Biochemist: The target is an EscE/YscE/SsaE family type III secretion system needle protein co-chaperone from Pandoraea.

Target sequence: MTLRLTRLEDALAVSPDTVSRDVAAKLDRAGRTLDAVLRTPLTPPQHARARTQKQAVTAAQAILESLSRRYSTSYGKLP

Starting nanobody, numbered sequentially: QVQLVESGGGLVQAGGSLRLSCAASGFTVSSNYMAWYRQAPGKEREWVAAIASDSDITRYADSVKGRFTISRDNAKNTVYLQMNSLKPEDTAVYYCNVRVDRRGGGYDDYWGQGTQVTVSA

Modelled complex:
């Protein structure tokens, strides 16, 4: 069976890249907001909450970057 | 590795003043969230004061507001707690704390050994 490489490539290029860019922008804004919060005078519980949120954003960014690389790798390689 | 060493504790009369020092190594005091806590005998450790990372903005517990001041000297890599108008209820072991960034976005808490402050009536 020969995969229809053009159709698979078109699907990956159109839908996942647009969604990945939008999610990346939202995560970047969230990260910048949390960095600003972390520069304010926080009680220890407030600081812990902000750091937990920042850690979650950082993890999500790493996952998205990994998925984006996989899409790029799959798109650029023949099965 | 990360180390915090408190000093400056002692016996003082009510109404007096003391300045505690927290000498830091293994991290930069200017780049980290730092705080003072205290623990009186038979009580839970309680937060006293904090200083924000990358700024000199400070926050205080209500019980010490207006009497205590947290500050840092970046050149000496040291954090201070200036304690004025001391009361017998300020008697406690005072601990310096830092939250140091971990790779991957989290942080670890580090504590000094504490320094005793005793305020006599």
């Amino acid at each position: 069976m020969t995969l229809r490489l053009t159709r698979l490539e078109d699907a990956l290029a159109v839908s996942p890249d647009t969604v990945s860019r939008d999610v990346a922008a939202k995560l970047d804004r969230a990260g910048r907001t949390l960095d600003a919060v972390l520069r304010t005078p926080l009680t220890p519980p407030q600081h812990a909450r902000a750091r937990t949120q920042k850690q979650a954003v950082t993890a999500a960014q790493a996952i998205l970057e990994s998925l984006s690389r996989r899409y790029s790798t799959s798109y650029g390689k023949l099965p | 590795q990360v180390q915090l060493v408190e000093s400056g504790g002692g016996l003082v009369q009510a109404g007096g003043s003391l300045r505690l020092s927290c000498a830091a190594s293994g991290f930069t005091v200017s780049s980290n969230y730092m705080a003072w806590y205290r623990q009186a005998p038979g009580k839970e450790r309680e937060w006293v004061a904090a200083i924000a990372s990358d700024s000199d903005i400070t926050r205080y517990a209500d019980s010490v507001k207006g009497r205590f001041t947290i500050s840092r000297d970046n050149a000496k890599n040291t954090v201070y707690l200036q304690m004025n108008s001391l009361k017998p209820e300020d008697t406690a072991v005072y601990y310096c704390n830092v939250r140091v960034d971990r790779r991957g976005g989290g942080y670890d808490d580090y504590w000094g050994q504490g320094t005793q402050v005793t305020v006599s009536a």

Structural biologist: Every structure and binding outcome here comes from computed predictions, not measurements.

Biochemist: Assume the nanobody takes Y33F in CDR1 and A52L in CDR2. Is binding predicted to drop?

Structural biologist: Yes, sharply. The binder's Tyr33 hydrogen-bonds to the backbone of target Leu42 and Thr43 and rests against Leu42, Pro44 and His47, while its Ala52 grazes target Arg39 and Thr40. The variant has no reliable pose. Phenylalanine lacks the hydroxyl and leucine may crowd the target, but their effects can't be separated.

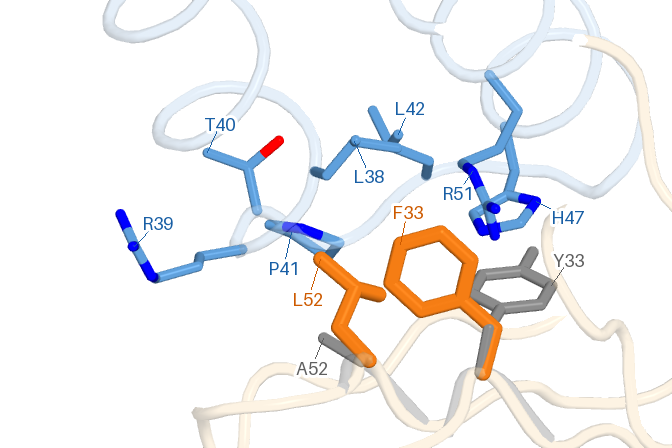
Y33F and A52L overlaid on the earlier pose near target Arg39, Leu42 and His47, with old side chains gray, new ones orange and target residues blue. Here and below, any dashes link polar atoms that lie close in one sampled model; the text counts only contacts that most of the models share.

Biochemist: Up, down or flat: what is predicted for Y33D with R99H in CDR3?

Structural biologist: Far down. The binder's Arg99 lies against target Pro44 and His47, hydrogen-bonding to the former's backbone and to the latter. Both replacements are shorter, which probably leaves this patch uncovered, and no convincing complex emerges.

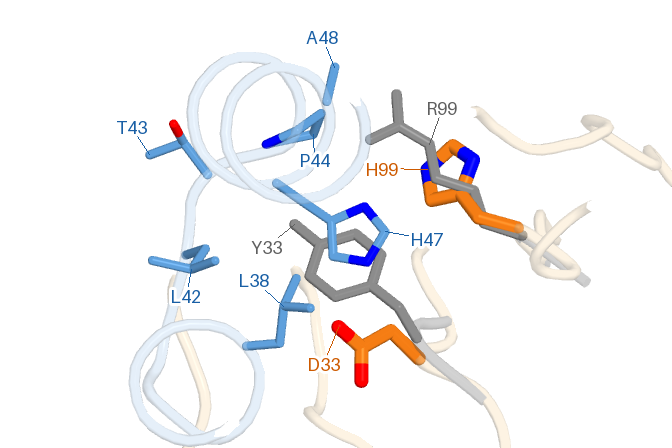
Y33D and R99H overlaid on the earlier pose, near target Leu42, Pro44 and His47.

Biochemist: Is R59N in CDR2 with D109E in CDR3 predicted to be affinity-enhancing, affinity-reducing or neutral?

Structural biologist: Affinity-enhancing, and it becomes the current lead. Asn59 keeps arginine's packing and backbone hydrogen bond with target Pro41, but gives up Thr43 and Gln46. Binder position 109 makes no lasting contact either way. The contacts don't explain the gain, though less positive charge may suit this arginine-rich target.

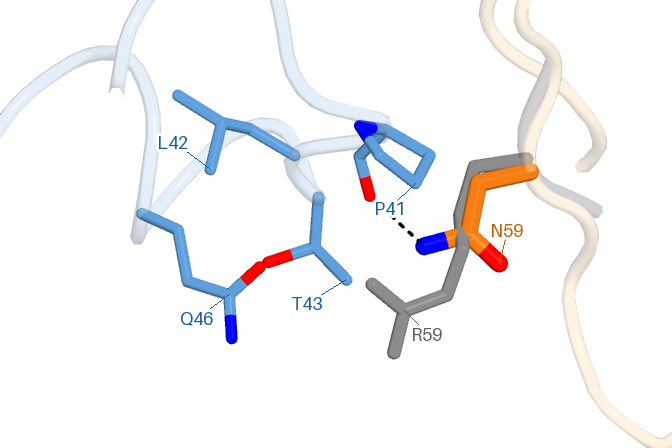
R59N beside target Pro41, Thr43 and Gln46.

Biochemist: Suppose G105D goes into CDR3. Does predicted binding fall?

Structural biologist: Yes, it falls. The backbone of binder Gly105 hydrogen-bonds to target Arg51, whereas Asp105 only brushes Gln55. An acid near arginine sounds attractive, but the loop may need glycine's flexibility to present its backbone.

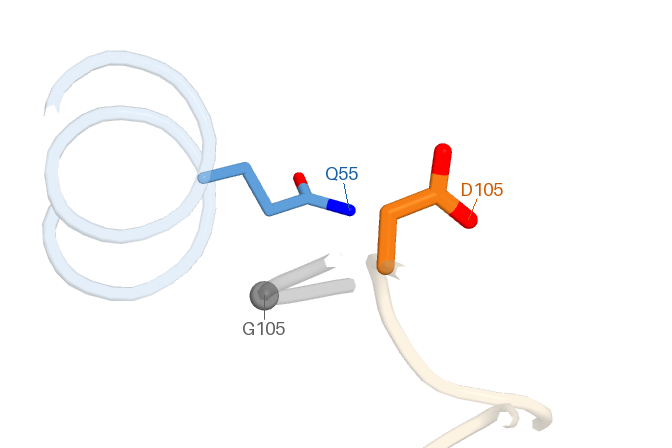
G105D near target Gln55, with the old binder overlaid on the new pose.

Biochemist: Does R99P send predicted binding up, down or nowhere?

Structural biologist: Down. Proline can't donate arginine's hydrogen bonds and scarcely reaches target His47. Binder Asn59 also loses its bond to target Pro41, and binder Tyr107 its packing on target Arg51. A new backbone bond from binder Gly106 to target Gln55 apparently can't compensate.

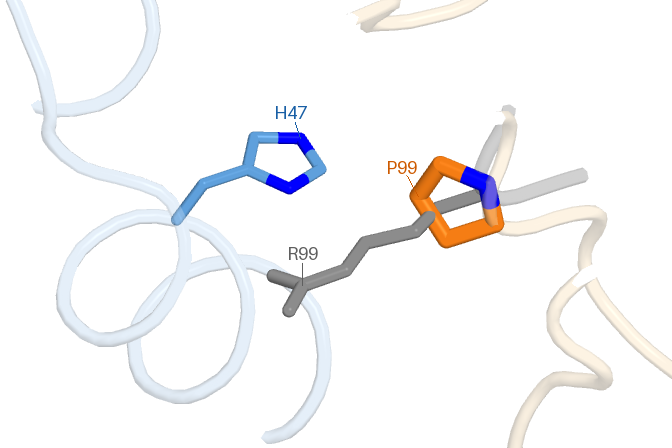
R99P near target His47, with the old binder overlaid on the new pose.

Biochemist: How would you classify I57S in CDR2 with D101Y and G106S in CDR3?

Structural biologist: Strongly affinity-reducing in the prediction, with no dependable pose. In the current lead, Ile57 sits against target Pro41, Asp101 forms a salt bridge with target Arg51, and the Gly106 backbone bonds to that same arginine. Losing hydrophobic surface, charge or flexibility could each matter.

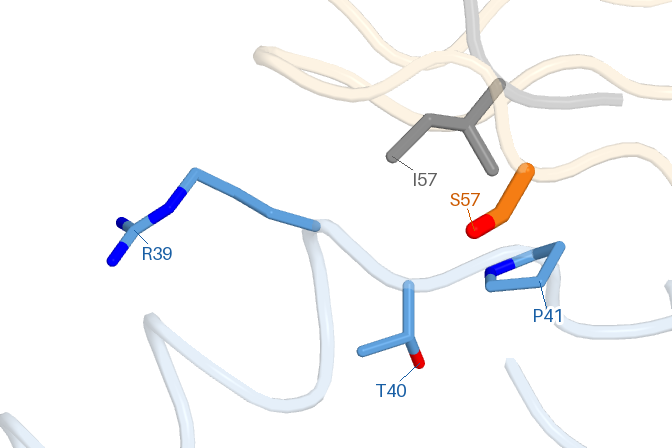
I57S near target Arg39, Thr40 and Pro41.

Biochemist: Assume Y33W comes with G104L in CDR3. Is binding expected to weaken?

Structural biologist: No, it's predicted to stay about level, so neither is kept. Trp33 retains the bond to target Leu42 and covers Pro44 and His47, but loses the Thr43 bond and Leu42 packing. Leu104 leans on target Thr58, which glycine only grazes. The binder's CDR2 also picks up target Leu38, Thr40 and Pro41 contacts, without net benefit.

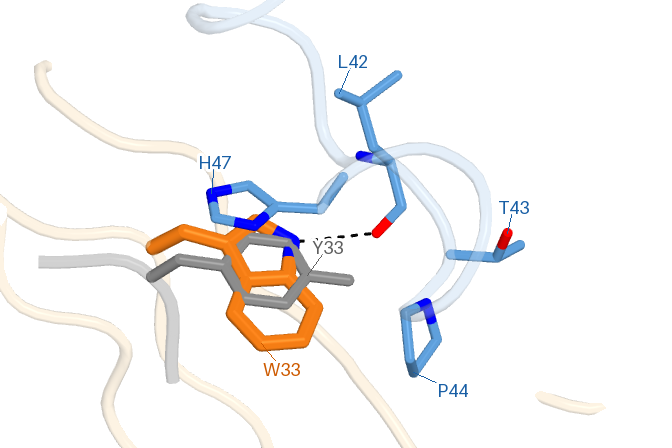
Y33W beside target Leu42, Thr43, Pro44 and His47.

Biochemist: And G104W alone: up, down or flat?

Structural biologist: Essentially flat in the prediction. Binder Gly104 skims target Lys54, Gln55 and Thr58, and tryptophan settles against Gln55. This polar helix surface seems to have room for bulk without rewarding it.

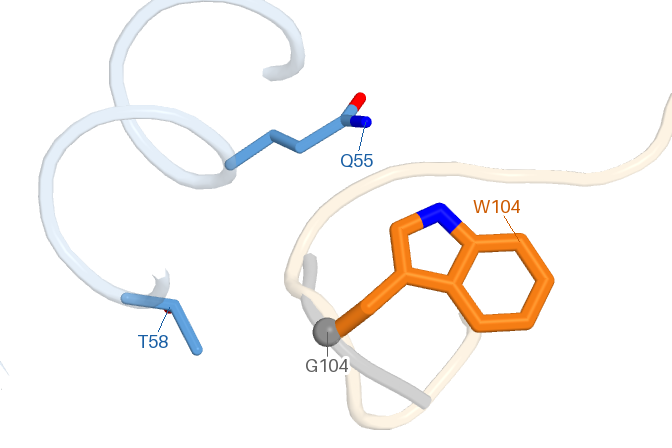
G104W beside target Gln55 and Thr58.

Biochemist: Which class fits the candidate with Y33A and R99F?

Structural biologist: Affinity-reducing, as modelled. The pose shifts: Ala33 meets target Arg39, Phe99 lies on target His47 and Arg51, and neither keeps the old hydrogen bonds. CDR2 gains contacts with target Arg39 and Pro41, but binder Asp101 and Tyr107 both let go of Arg51. New packing seems a poor exchange for those polar anchors.

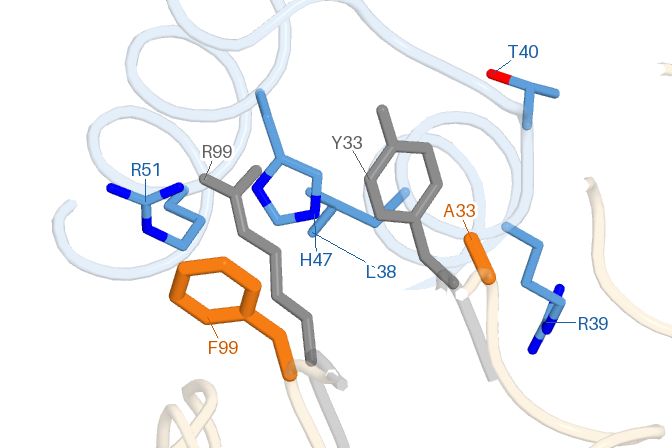
Y33A and R99F near target Arg39, His47 and Arg51, with the old binder overlaid on the new pose.

Biochemist: Say CDR3 takes D101E, R102T and R103S. Is a drop in binding predicted?

Structural biologist: No, a rise, making this the current lead. The longer Glu101 keeps the salt bridge to target Arg51 and also packs against it. Thr102 loses arginine's faint contacts with target Arg51 and Gln55, and Ser103 newly brushes target Thr58. Shedding arginines near a basic helix may help too, so no single substitution gets the credit.

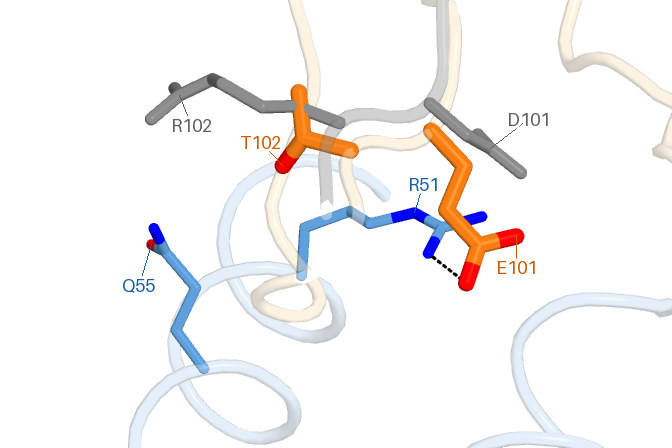
D101E and R102T near target Arg51 and Gln55.

Biochemist: Up, down or flat for the predicted binding of I57L?

Structural biologist: Up, and the current lead now carries it. Both side chains rest on target Pro41, so the contacts don't show why. Leucine branches farther from the backbone and may fit the proline ring more comfortably.

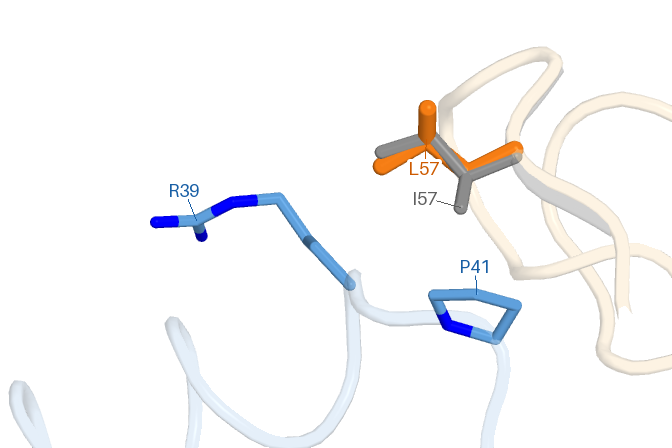
I57L beside target Arg39 and Pro41.

Biochemist: Then is L57Q enhancing, reducing or neutral?

Structural biologist: About neutral for predicted affinity, so leucine stays. Gln57 still lies against target Pro41. Since a polar side chain does as well, reach and shape may count for more here than hydrophobicity.

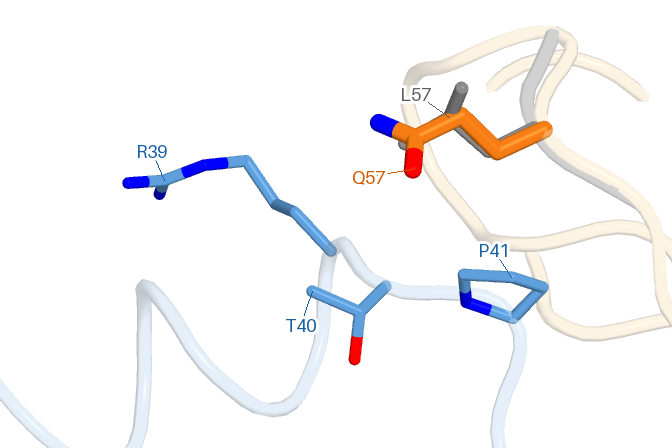
L57Q beside target Arg39, Thr40 and Pro41.

Biochemist: Assume Y33W is introduced by itself. Does modelled binding decline?

Structural biologist: No, it holds roughly steady, and tyrosine stays. In the current lead, Tyr33 bonds to the target's Leu42 backbone and packs against Leu42 and His47. Tryptophan keeps that bond and covers Pro44 and His47, while binder Tyr107 gains contact with His47. Either aromatic hydrogen-bond donor seems to serve.

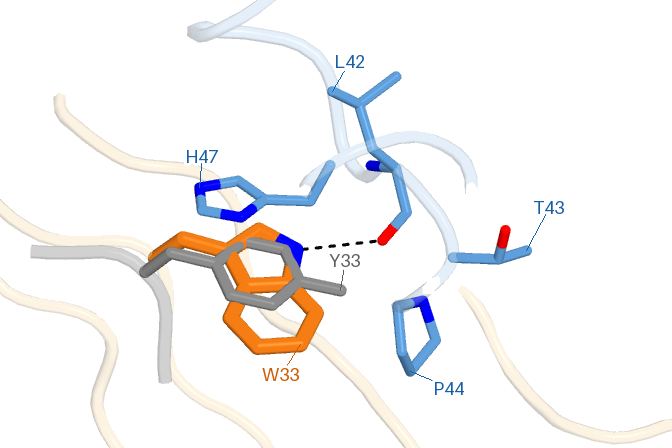
Y33W beside target Leu42, Pro44 and His47.

Biochemist: Which way does predicted binding go with Y33G, R99G and E101L?

Structural biologist: Steeply down, with no trustworthy pose. The glycines remove the side chains gripping target Leu42, Pro44 and His47, and leucine can't form a salt bridge with target Arg51. The combined loss probably leaves too little to hold the nanobody in place.

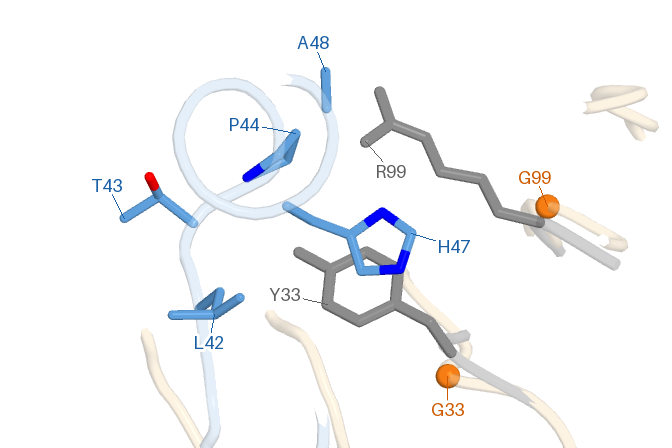
Y33G and R99G overlaid on the earlier pose, near target Leu42, Pro44 and His47.

Biochemist: How do you class R99K with S103H?

Structural biologist: As predicted to reduce affinity. Lys99 touches target His47 but loses Pro44 and arginine's hydrogen bonds, and His103 no longer brushes target Thr58. Binder Asp54 and Ser55 release target Arg39, and binder Tyr107 trades target Ala48 for His47. Charge alone seems no substitute for arginine's guanidinium, though His103 could contribute.

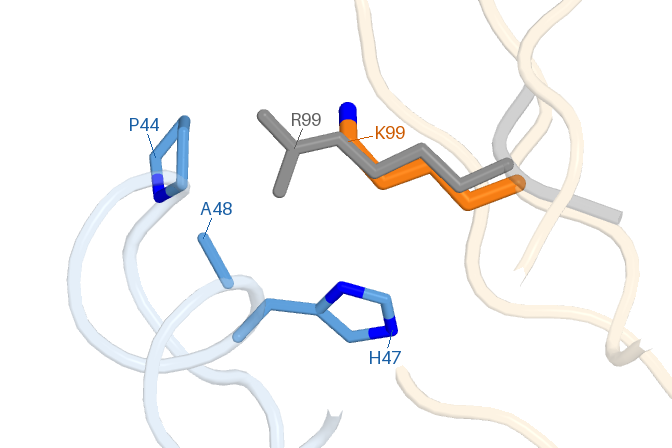
R99K beside target Pro44, His47 and Ala48.

Biochemist: Suppose A50T and S55K in CDR2 accompany R99G. Is binding predicted to suffer?

Structural biologist: Yes, severely, and no credible pose remains. In the current lead, Ala50 grazes target Leu42 and Ser55 bonds to the backbone of target Arg39. Threonine may crowd the former and lysine repel the latter, but losing binder Arg99 could account for much of the drop.

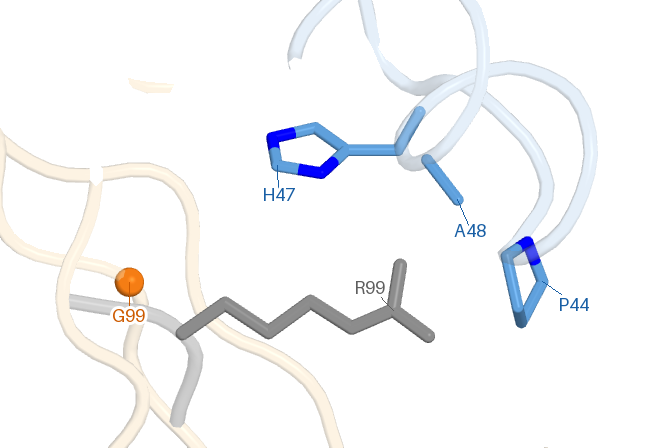
R99G near target Pro44, His47 and Ala48.

Biochemist: Up, down or flat with S55W and G105H?

Structural biologist: Predicted down. Trp55 loses serine's bond to target Arg39 and finds no stable partner. His105 packs against target Lys54 and Thr58 but forfeits the backbone bond to Arg51. Binder Ser53 also loses its bond to target Leu38, while binder Tyr107 gains target His47. Again, added packing seems not to repay lost hydrogen bonds.

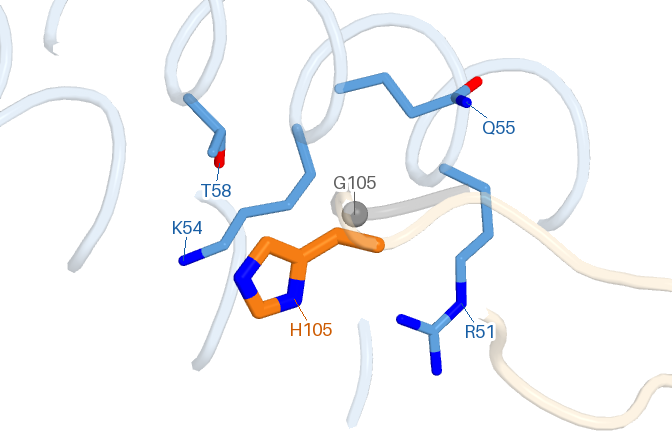
G105H near target Arg51, Lys54, Gln55 and Thr58.

Biochemist: Is Y33V with R99Y expected to enhance affinity, reduce it or leave it alone?

Structural biologist: It's expected to reduce it. The binder shifts, putting Val33 on target Arg39 and Tyr99 on target His47 and Arg51, with a hydrogen bond to Arg51. CDR2 rearranges around Arg39, gaining Pro41 packing but losing target Leu38 and Thr40. As with Y33A and R99F, the lost bonds to target Leu42, Pro44 and His47 may be the cost.

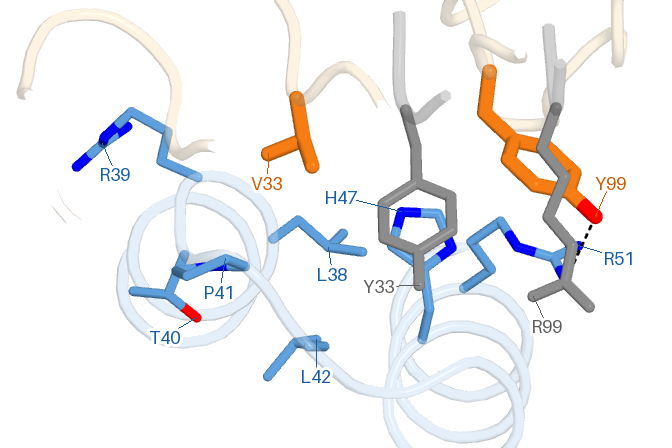
Y33V and R99Y near target Arg39, Leu42, His47 and Arg51.

Biochemist: Assume G104Q is introduced. Is binding predicted to drop?

Structural biologist: No, it stays about level, and glycine is retained. Gln104 skims target Lys54, Gln55 and Thr58 just as glycine does, consistent with a tolerant position at the interface's edge.

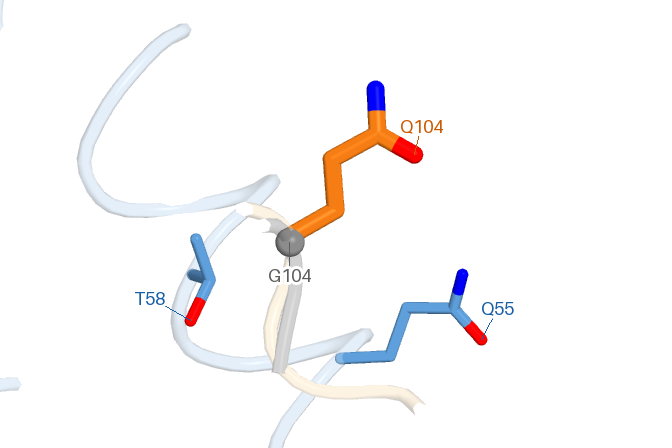
G104Q near target Gln55 and Thr58.

Biochemist: Which design is best overall?

Structural biologist: The one carrying I57L, R59N, D101E, R102T, R103S and D109E. It is predicted to bind far better than the starting nanobody, with moderate confidence in its interface.

Final sequence: QVQLVESGGGLVQAGGSLRLSCAASGFTVSSNYMAWYRQAPGKEREWVAAIASDSDLTNYADSVKGRFTISRDNAKNTVYLQMNSLKPEDTAVYYCNVRVETSGGGYDEYWGQGTQVTVSA

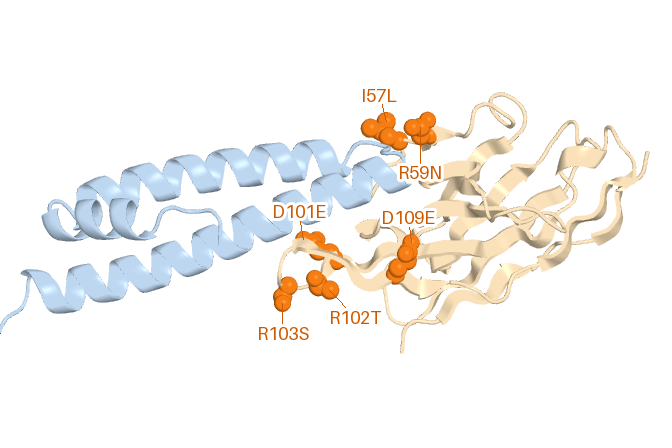
The final complex, with the target pale blue, the binder pale orange and side chains that differ from the start as orange spheres.

Biochemist: What does this target want from a binder?

Structural biologist: The predictions favor hydrogen bonds and close packing along the target's Thr40 to Thr43 loop and the helix running from Pro44 through Arg51. On the binder, that means an aromatic donor at 33, tyrosine or tryptophan, for the target's Leu42 backbone, and arginine at 99 for Pro44 and His47. Target Arg51 is best met by an acid at binder 101, glutamate in the best design, with Gly105 offering its backbone and Tyr107 packing alongside.

Target Pro41 suits leucine or glutamine at binder 57, with Asn59 bonding to its backbone. Binder Ser53 and Ser55 bond to the backbone of target Leu38 and Arg39, and the framework's Tyr37 and Trp47, never varied here, cover target Pro44.

Fewer arginines at binder 59, 102 and 103 accompany predicted gains, though always alongside other substitutions, and bulk at 104 brings no advantage. The predictions argue against replacing Arg99 or Gly105, shrinking position 33, removing the acid at 101, or trading hydrogen bonds for extra packing.